# Changing side chains on a minibinder for an XkdW family protein

The target is an XkdW family protein from Bacillaceae.

Target sequence: MKPSILKRYPELSKDDVLLRDDNNGKGPYIAVWKSTKPKPTMDQVKQWVLEDEAIPKPLTPEEELEQVKKQQELMQTALDELIFSGGAF

Starting minibinder sequence: SSGYDEYVVEGDSADDAKKKLEKIFNSLPGGSSEMKEVLKLIKKELKEDVKKAEKKAEKKGRTIEYRKTIKIYDDNDNVKYVFEIIIPVVPKNN

This is the structural model for those sequences.
Amino acid sequence: MKPSILKRYPELSKDDVLLRDDNNGKGPYIAVWKSTKPKPTMDQVKQWVLEDEAIPKPLTPEEELEQVKKQQELMQTALDELIFSGGAF
Amino acid sequence: SSGYDEYVVEGDSADDAKKKLEKIFNSLPGGSSEMKEVLKLIKKELKEDVKKAEKKAEKKGRTIEYRKTIKIYDDNDNVKYVFEIIIPVVPKNN
């Protein structure tokens, strides 16, 4: 959670944000927020955590090659579509 | 610095617990500004929570135990500190 918050607020330091949990089943929340920007909701922060966890890990060389191959196929398909469409009035 | 630190605060009253918490926070390394803000928040919360607990104790007609556990997280979402606050709350006699 804190890494995801600081990622969206790069102007803030570690000392500007503190997460706390009251052990009451509600989970962690932002207890200290030293910013002039509106404090994000915990629903927003949880969404950012999900987005950050979904960010691809550094790819292996094999995975990078496969991704490049797929990108080339997509660009070729898009180019073919463009050529076809460009001939129409 | 080998894991989280756990502190148990048994106060005779909200004011006693606040004083004990203040001593603990003053002993923490670094004296960071966010931890000072946390202390202020906890003091305010204890005052409000114990006031509500006094109403509950009065309604039940007996002493109840106020208990609150607070976890403070580090920069990597690991627990850094755990505070367990325990205050016996006596009914107001009016």

Every structure and binding change described here is a computational prediction, not a measurement.

## Ile72 to Trp, Tyr73 to Arg and Asp77 to Tyr

Changing the binder's Ile72 to Trp, Tyr73 to Arg and Asp77 to Tyr sharply reduced predicted affinity. No reliable bound arrangement emerged, and the starting design was kept.

In that design, Ile72 on the binder's second strand lay against target Leu18 and Arg20. Tyr73 paired its backbone with target Leu19, hydrogen-bonded to Asp21 and rested against Leu19, Arg20, Asp21 and Pro28. Asp77, in the following loop, hydrogen-bonded to the backbone of target Met1 and Lys2. Any of the three replacements could have upset this closely fitted stretch.

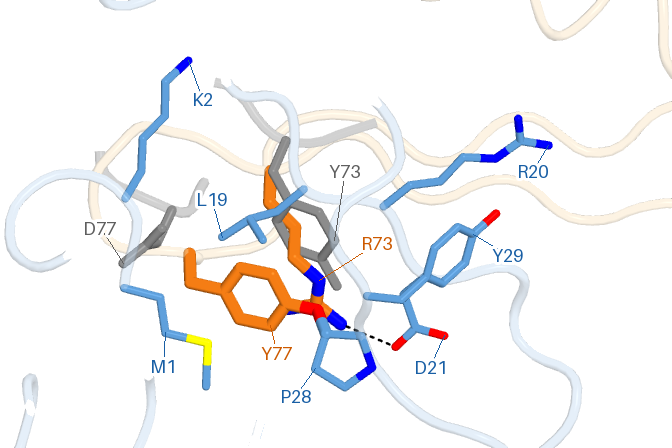
Asp77 to Tyr and Tyr73 to Arg near target Met1, Lys2, Leu19, Asp21 and Pro28, with old side chains in gray, new ones in orange and target residues in blue. Only one of the repeated predictions is pictured each time, with dashes for its possible hydrogen bonds; some don't hold up in repeat predictions, and the text doesn't count them.

## Glu37 to Phe, Glu45 to Trp and Tyr73 to Trp

With the binder's Glu37 changed to Phe, Glu45 to Trp and Tyr73 to Trp, predicted affinity was badly compromised. The complex could not be modelled with confidence, and the changes were dropped.

On the binder's second helix, Glu37 had touched target Val32, and Glu45 had formed a salt bridge with target Arg20. Aromatic rings add bulk and cannot replace that charge pairing, while Trp may not fit where Tyr73 sat. The individual effects could not be separated.

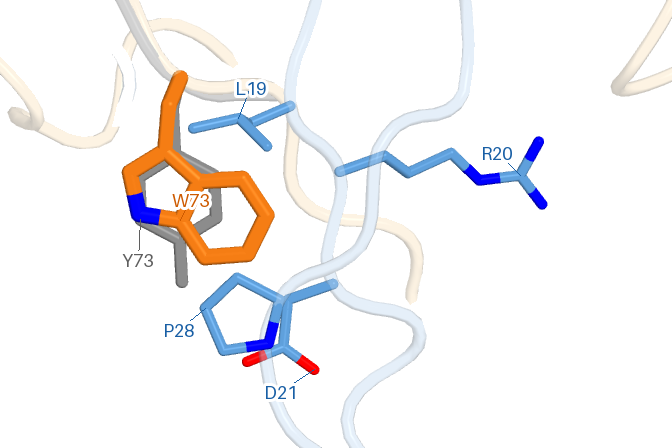
Tyr73 to Trp, laid onto the earlier design's pose, with target Leu19, Arg20, Asp21 and Pro28.

## Leu41 to Gln

When the binder's Leu41 was changed to Gln, predicted binding improved. This variant became the best design so far.

Leu41, on the second helix, had only grazed target Arg20 and Ala31. Gln reached the backbone of Ala31 and hydrogen-bonded to it. A leucine that buries little surface contributes little, so an amide able to engage a polar backbone group was probably a better use of the position.

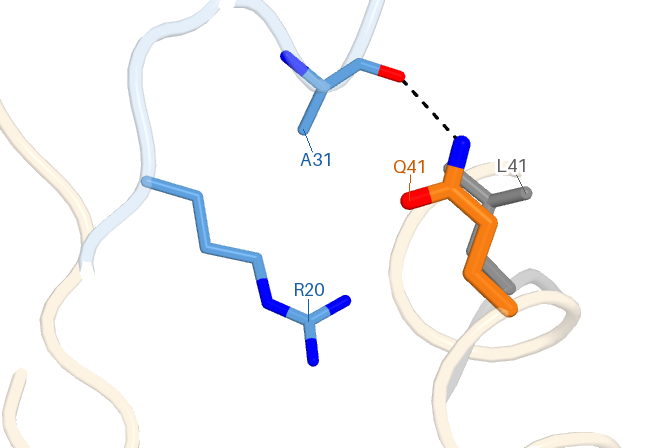
Leu41 to Gln beside target Arg20 and Ala31.

## Ile42 to Glu, Tyr73 to Leu and Asp75 to Gln

Substituting the binder's Ile42 with Glu, Tyr73 with Leu and Asp75 with Gln greatly lowered predicted affinity. The variant had no dependable placement on the target and was set aside.

Ile42 had only brushed target Arg20, but loop residue Asp75 had made a salt bridge with target Lys2 and leaned against Lys14. Gln lacks that charge, and Leu lacks the ring and hydroxyl of Tyr73. All three variants replacing Tyr73 had fared badly, which suggested that it mattered, though it was never changed alone.

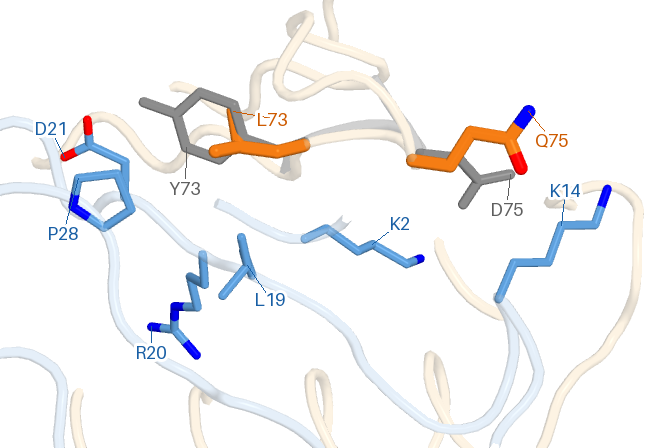
Tyr73 to Leu and Asp75 to Gln with target Lys2, Lys14, Leu19, Arg20, Asp21 and Pro28.

## Glu34 to Ser, Gln41 to Lys, Ile42 to Leu and Glu45 to Ser

For the binder changes Glu34 to Ser, Gln41 to Lys, Ile42 to Leu and Glu45 to Ser, computed affinity was compromised. None was carried forward from this variant.

Some contacts looked favorable. Glu34 had placed a negative charge near target Asp15, whereas Ser34 and the binder's neighboring Ser33 now hydrogen-bonded to it. Lys41 kept the bond to the target's Ala31 backbone, and Leu42 remained marginal. Ser45, however, lost the salt bridge with target Arg20. That loss, perhaps compounded by bringing a positive Lys near the arginine, may have outweighed the gains.

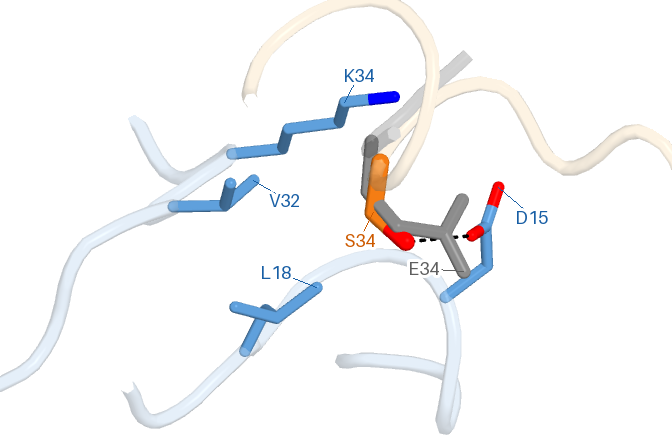
Glu34 to Ser with target Asp15, Leu18, Val32 and Lys34.

## Thr69 to Ile

With the binder's Thr69 changed to Ile, predicted binding was preserved, and Thr stayed.

Both side chains rested against target Asn23 from the binder's second strand. Both are beta-branched and suit a strand, and the threonine hydroxyl apparently added little to this contact.

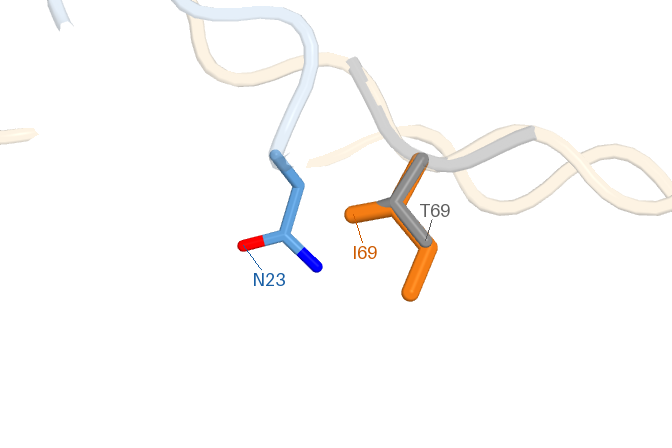
Thr69 to Ile beside target Asn23.

## Ser33 to Gln

The binder's Ser33 to Gln substitution was about neutral for predicted affinity and was not adopted.

Ser33, on the second helix, had hydrogen-bonded to target Lys34, which the longer Gln only skimmed. Bonds to flexible surface lysines compete with water, which may be why losing this one cost so little.

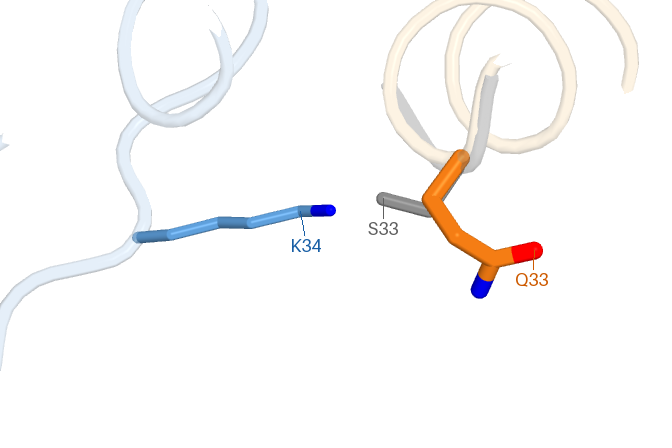
Ser33 to Gln beside target Lys34.

## Lys71 to Arg

For Lys71 to Arg on the binder's second strand, predicted affinity was essentially unaltered. Lys was retained.

Arg kept the backbone pairing with target Asp21, added a salt bridge to it and touched target Asn23. Elsewhere, binder Gln41 gained a hydrogen bond to target Arg20, while binder Lys68 lost contact with target Asp22. The added contacts brought no clear benefit, so the shared backbone bond may be what mattered here.

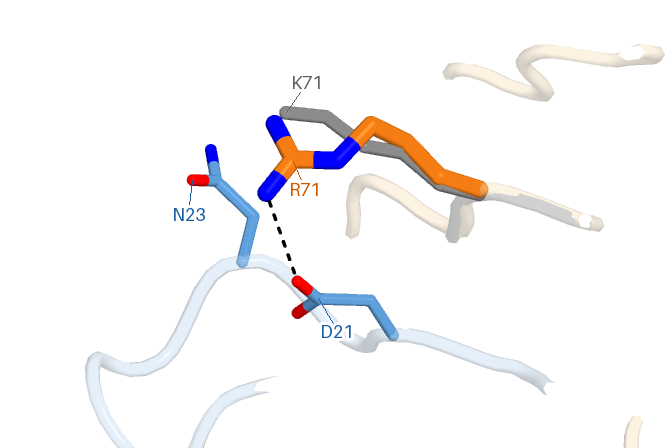
Lys71 to Arg with target Asp21 and Asn23.

## Glu6 to Gln, Glu34 to Ser and Glu37 to Asp

After the binder's Glu6 was changed to Gln, Glu34 to Ser and Glu37 to Asp, modelled binding improved. All three changes entered the best design so far.

Ser34 again removed a like charge beside target Asp15 and, along with binder Ser33, hydrogen-bonded to it. It also stayed against target Leu18 and Val32. Asp37 traded contact with Val32 for a salt bridge with target Lys34. Position 6 had no lasting target contact, and binder Ile72 slipped away from target Arg20.

Better charge matching along the helix is a plausible explanation, although no change was isolated. Unlike the earlier Ser34 variant, this one kept Gln41, Ile42 and Glu45.

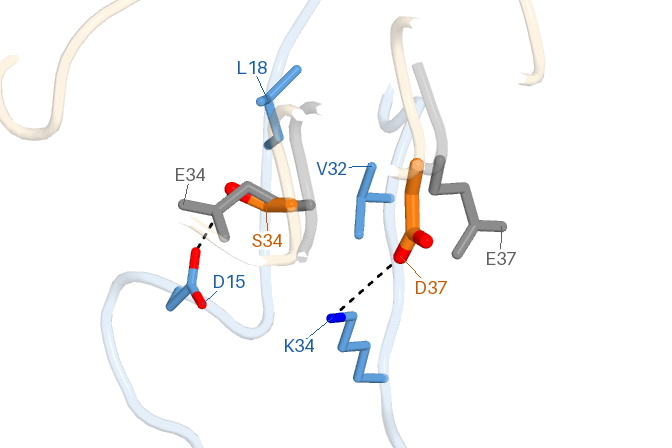
Glu34 to Ser and Glu37 to Asp with target Asp15, Leu18, Val32 and Lys34.

## Asp15 to Asn

Changing the binder's own Asp15 to Asn had little effect on predicted affinity, and Asp remained.

Neither residue, on the first helix, made a consistent contact with the target. Binder Asp75 picked up a salt bridge with target Lys14, without any evident advantage.

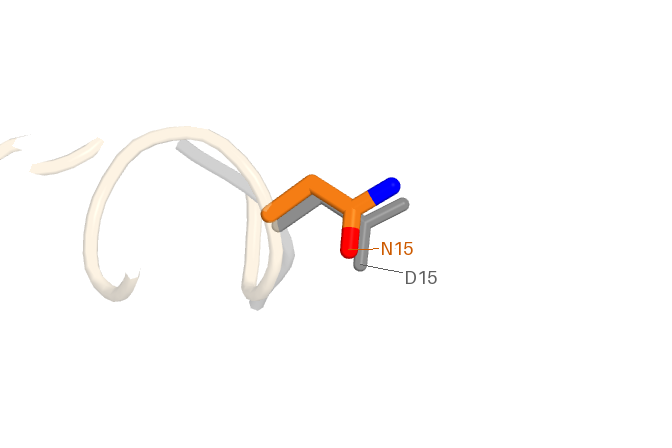
Binder Asp15 to Asn, with no target residue close enough to draw.

## Glu58 to Lys

With the binder's Glu58 changed to Lys, computed affinity was much the same. The change was not kept.

This part of the second helix did not engage the target before or after, which probably explains why even a charge reversal was tolerated.

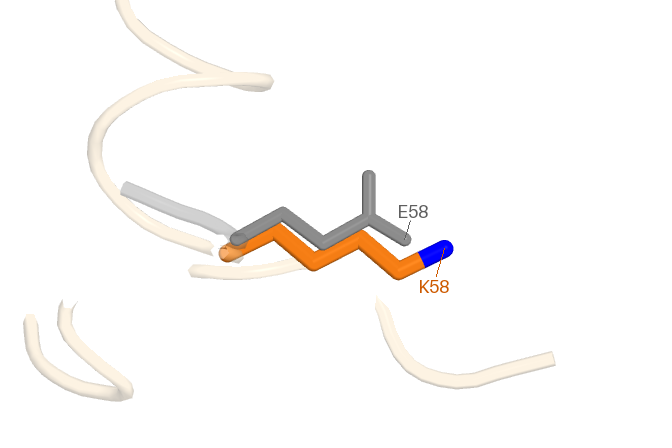
Binder Glu58 to Lys, with no target residue near enough to show.

## Gly3 to Tyr, Tyr7 to Phe, Leu28 to Met and Ser32 to Gln

When the binder's Gly3 became Tyr, Tyr7 became Phe, Leu28 became Met and Ser32 became Gln, predicted binding improved. The four were carried forward in the new best design so far.

The contacts did not explain the gain. Positions 3, 7 and 28 had no persistent target contact, and loop residue 32 only grazed target Asp15 as either Ser or Gln. An effect on the binder's own fold is possible.

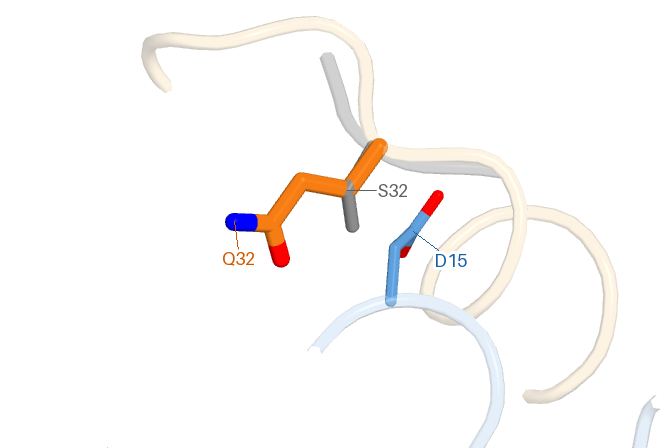
Ser32 to Gln near target Asp15.

## Asp75 to Glu

The binder's Asp75 to Glu substitution reduced predicted affinity, so Asp stayed.

Asp75 had formed a salt bridge with target Lys2 while lying against Lys14. Glu touched both lysines, but its salt bridge went to Lys14 instead. Since the charge was unchanged, the shorter reach of Asp seems to position it better for Lys2.

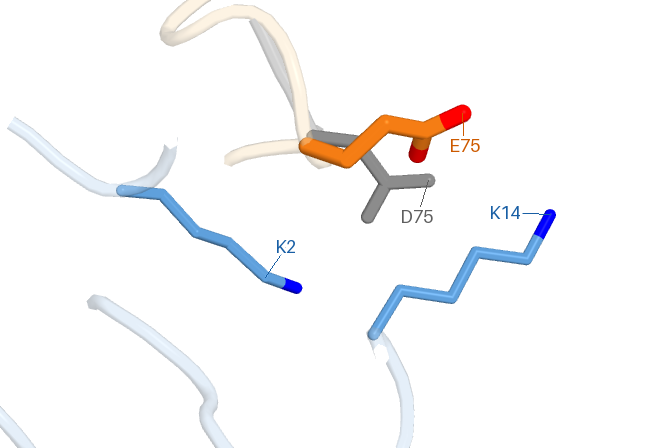
Asp75 to Glu with target Lys2 and Lys14.

## Lys71 to Arg, Ile72 to Arg and Asp77 to Val

For the binder changes Lys71 to Arg, Ile72 to Arg and Asp77 to Val, predicted affinity was severely compromised. No trustworthy complex was obtained, and the variant was discarded.

Arg71 had been tolerated alone, pointing to the other two changes. Arg72 put a charge where Ile had met hydrophobic target Leu18, and Val77 had no carboxylate to accept hydrogen bonds from the backbone of target Met1 and Lys2. Either could have been responsible.

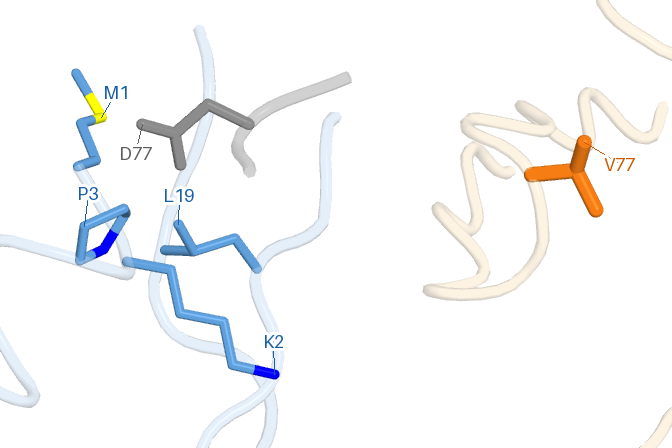
Asp77 to Val, laid onto the earlier design's pose, with target Met1, Lys2, Pro3 and Leu19.

## Glu45 to Trp

With only the binder's Glu45 changed to Trp, predicted binding was impaired. Glu was kept.

Trp made just glancing contact with target Arg20, so the salt bridge was gone. Binder Tyr73 also lost its hydrogen bond to target Asp21, and gains by binder Lys68 and Ile72 did not compensate. As the Ser45 variant had hinted, pairing with Arg20 appears worth the cost of keeping Glu near the target's negative Asp22.

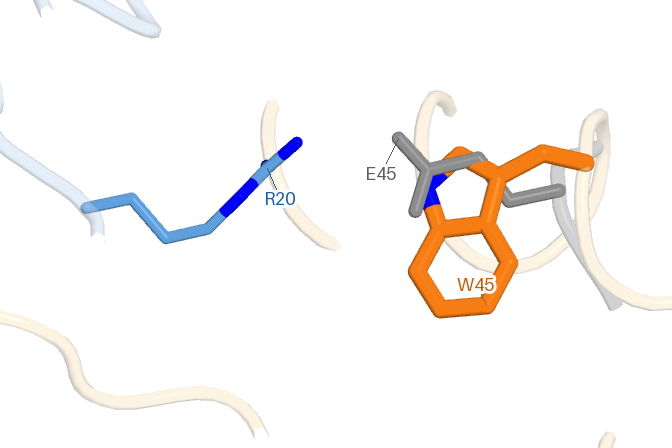
Glu45 to Trp beside target Arg20.

## Gln32 to Glu, Ile70 to Pro and Asn76 to Leu

Changing the binder's Gln32 to Glu, Ile70 to Pro and Asn76 to Leu caused a large drop in predicted affinity. The binder's position became uncertain, and the changes were abandoned.

Ile70 had lain against target Arg20, directly beside the backbone pairing made by binder Lys71. Proline lacks a backbone NH and distorts strands, making it the likeliest cause. Glu32 also brought a negative charge near target Asp15, while Asn76 had no regular target contact to lose.

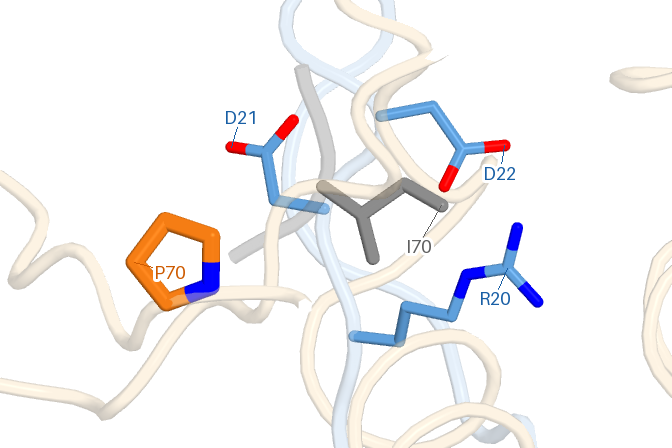
Ile70 to Pro, laid onto the earlier design's pose, with target Arg20, Asp21 and Asp22.

## Thr69 to His

For the binder's Thr69 to His change, predicted affinity was about unaltered, and Thr remained.

His touched target Asn23 as Thr and Ile had, while binder Lys68 lost its contact with target Asp22. Three quite different side chains performing alike suggested a permissive position.

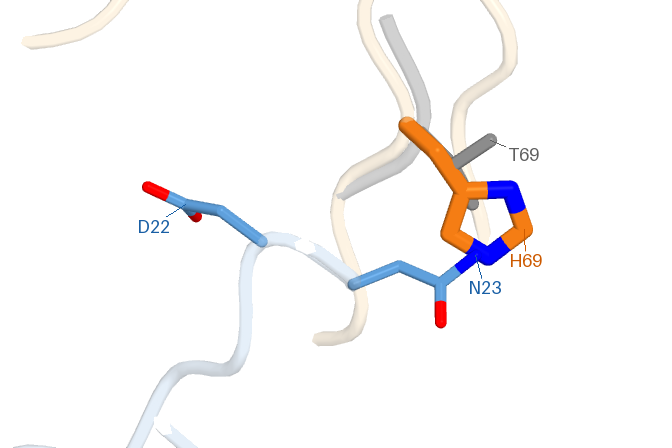
Thr69 to His with target Asp22 and Asn23.

## The final design and what the target wants

The best design overall carried Gly3 to Tyr, Glu6 to Gln, Tyr7 to Phe, Leu28 to Met, Ser32 to Gln, Glu34 to Ser, Glu37 to Asp and Leu41 to Gln. Its predicted binding was far better than the starting design's, and its interface was modelled with confidence.

Final sequence: SSYYDQFVVEGDSADDAKKKLEKIFNSMPGGQSSMKDVLKQIKKELKEDVKKAEKKAEKKGRTIEYRKTIKIYDDNDNVKYVFEIIIPVVPKNN

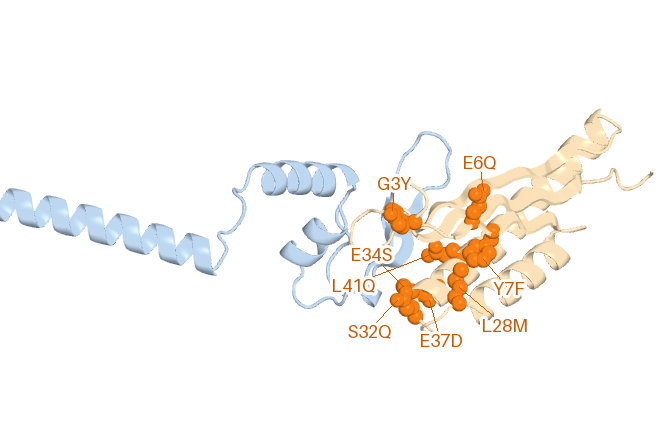
The whole final complex, with the target in pale blue, the binder in pale orange and side chains that differ from the start as orange spheres.

The predictions favor an intact binder strand that pairs with target Leu19 and Asp21 through the backbones of Tyr73 and Lys71. They support keeping the Tyr73 ring, with hydrophobic Ile70 against target Arg20 and Ile72 against Leu18. In the loop beyond, they favor a short acid at binder position 75 for target Lys2, and Asp77 for the target's N-terminal backbone.

On the binder's helix, they favor a small polar Ser34 at target Asp15, Asp37 for target Lys34, Gln41 for the target's Ala31 backbone and Arg20, and Glu45 for Arg20. Binder Val38, never varied, also contacts target Leu18. The evidence is most direct for positions 41, 45 and 75, which were changed alone, while positions 33, 69 and 71 tolerated the alternatives tried.

The predictions argue against losing the Glu45 salt bridge or lengthening Asp75. From combined changes, they also suggest avoiding negative charge beside target Asp15, replacement of binder Tyr73 or Asp77, bulky or charged residues at position 72, and proline in the pairing strand.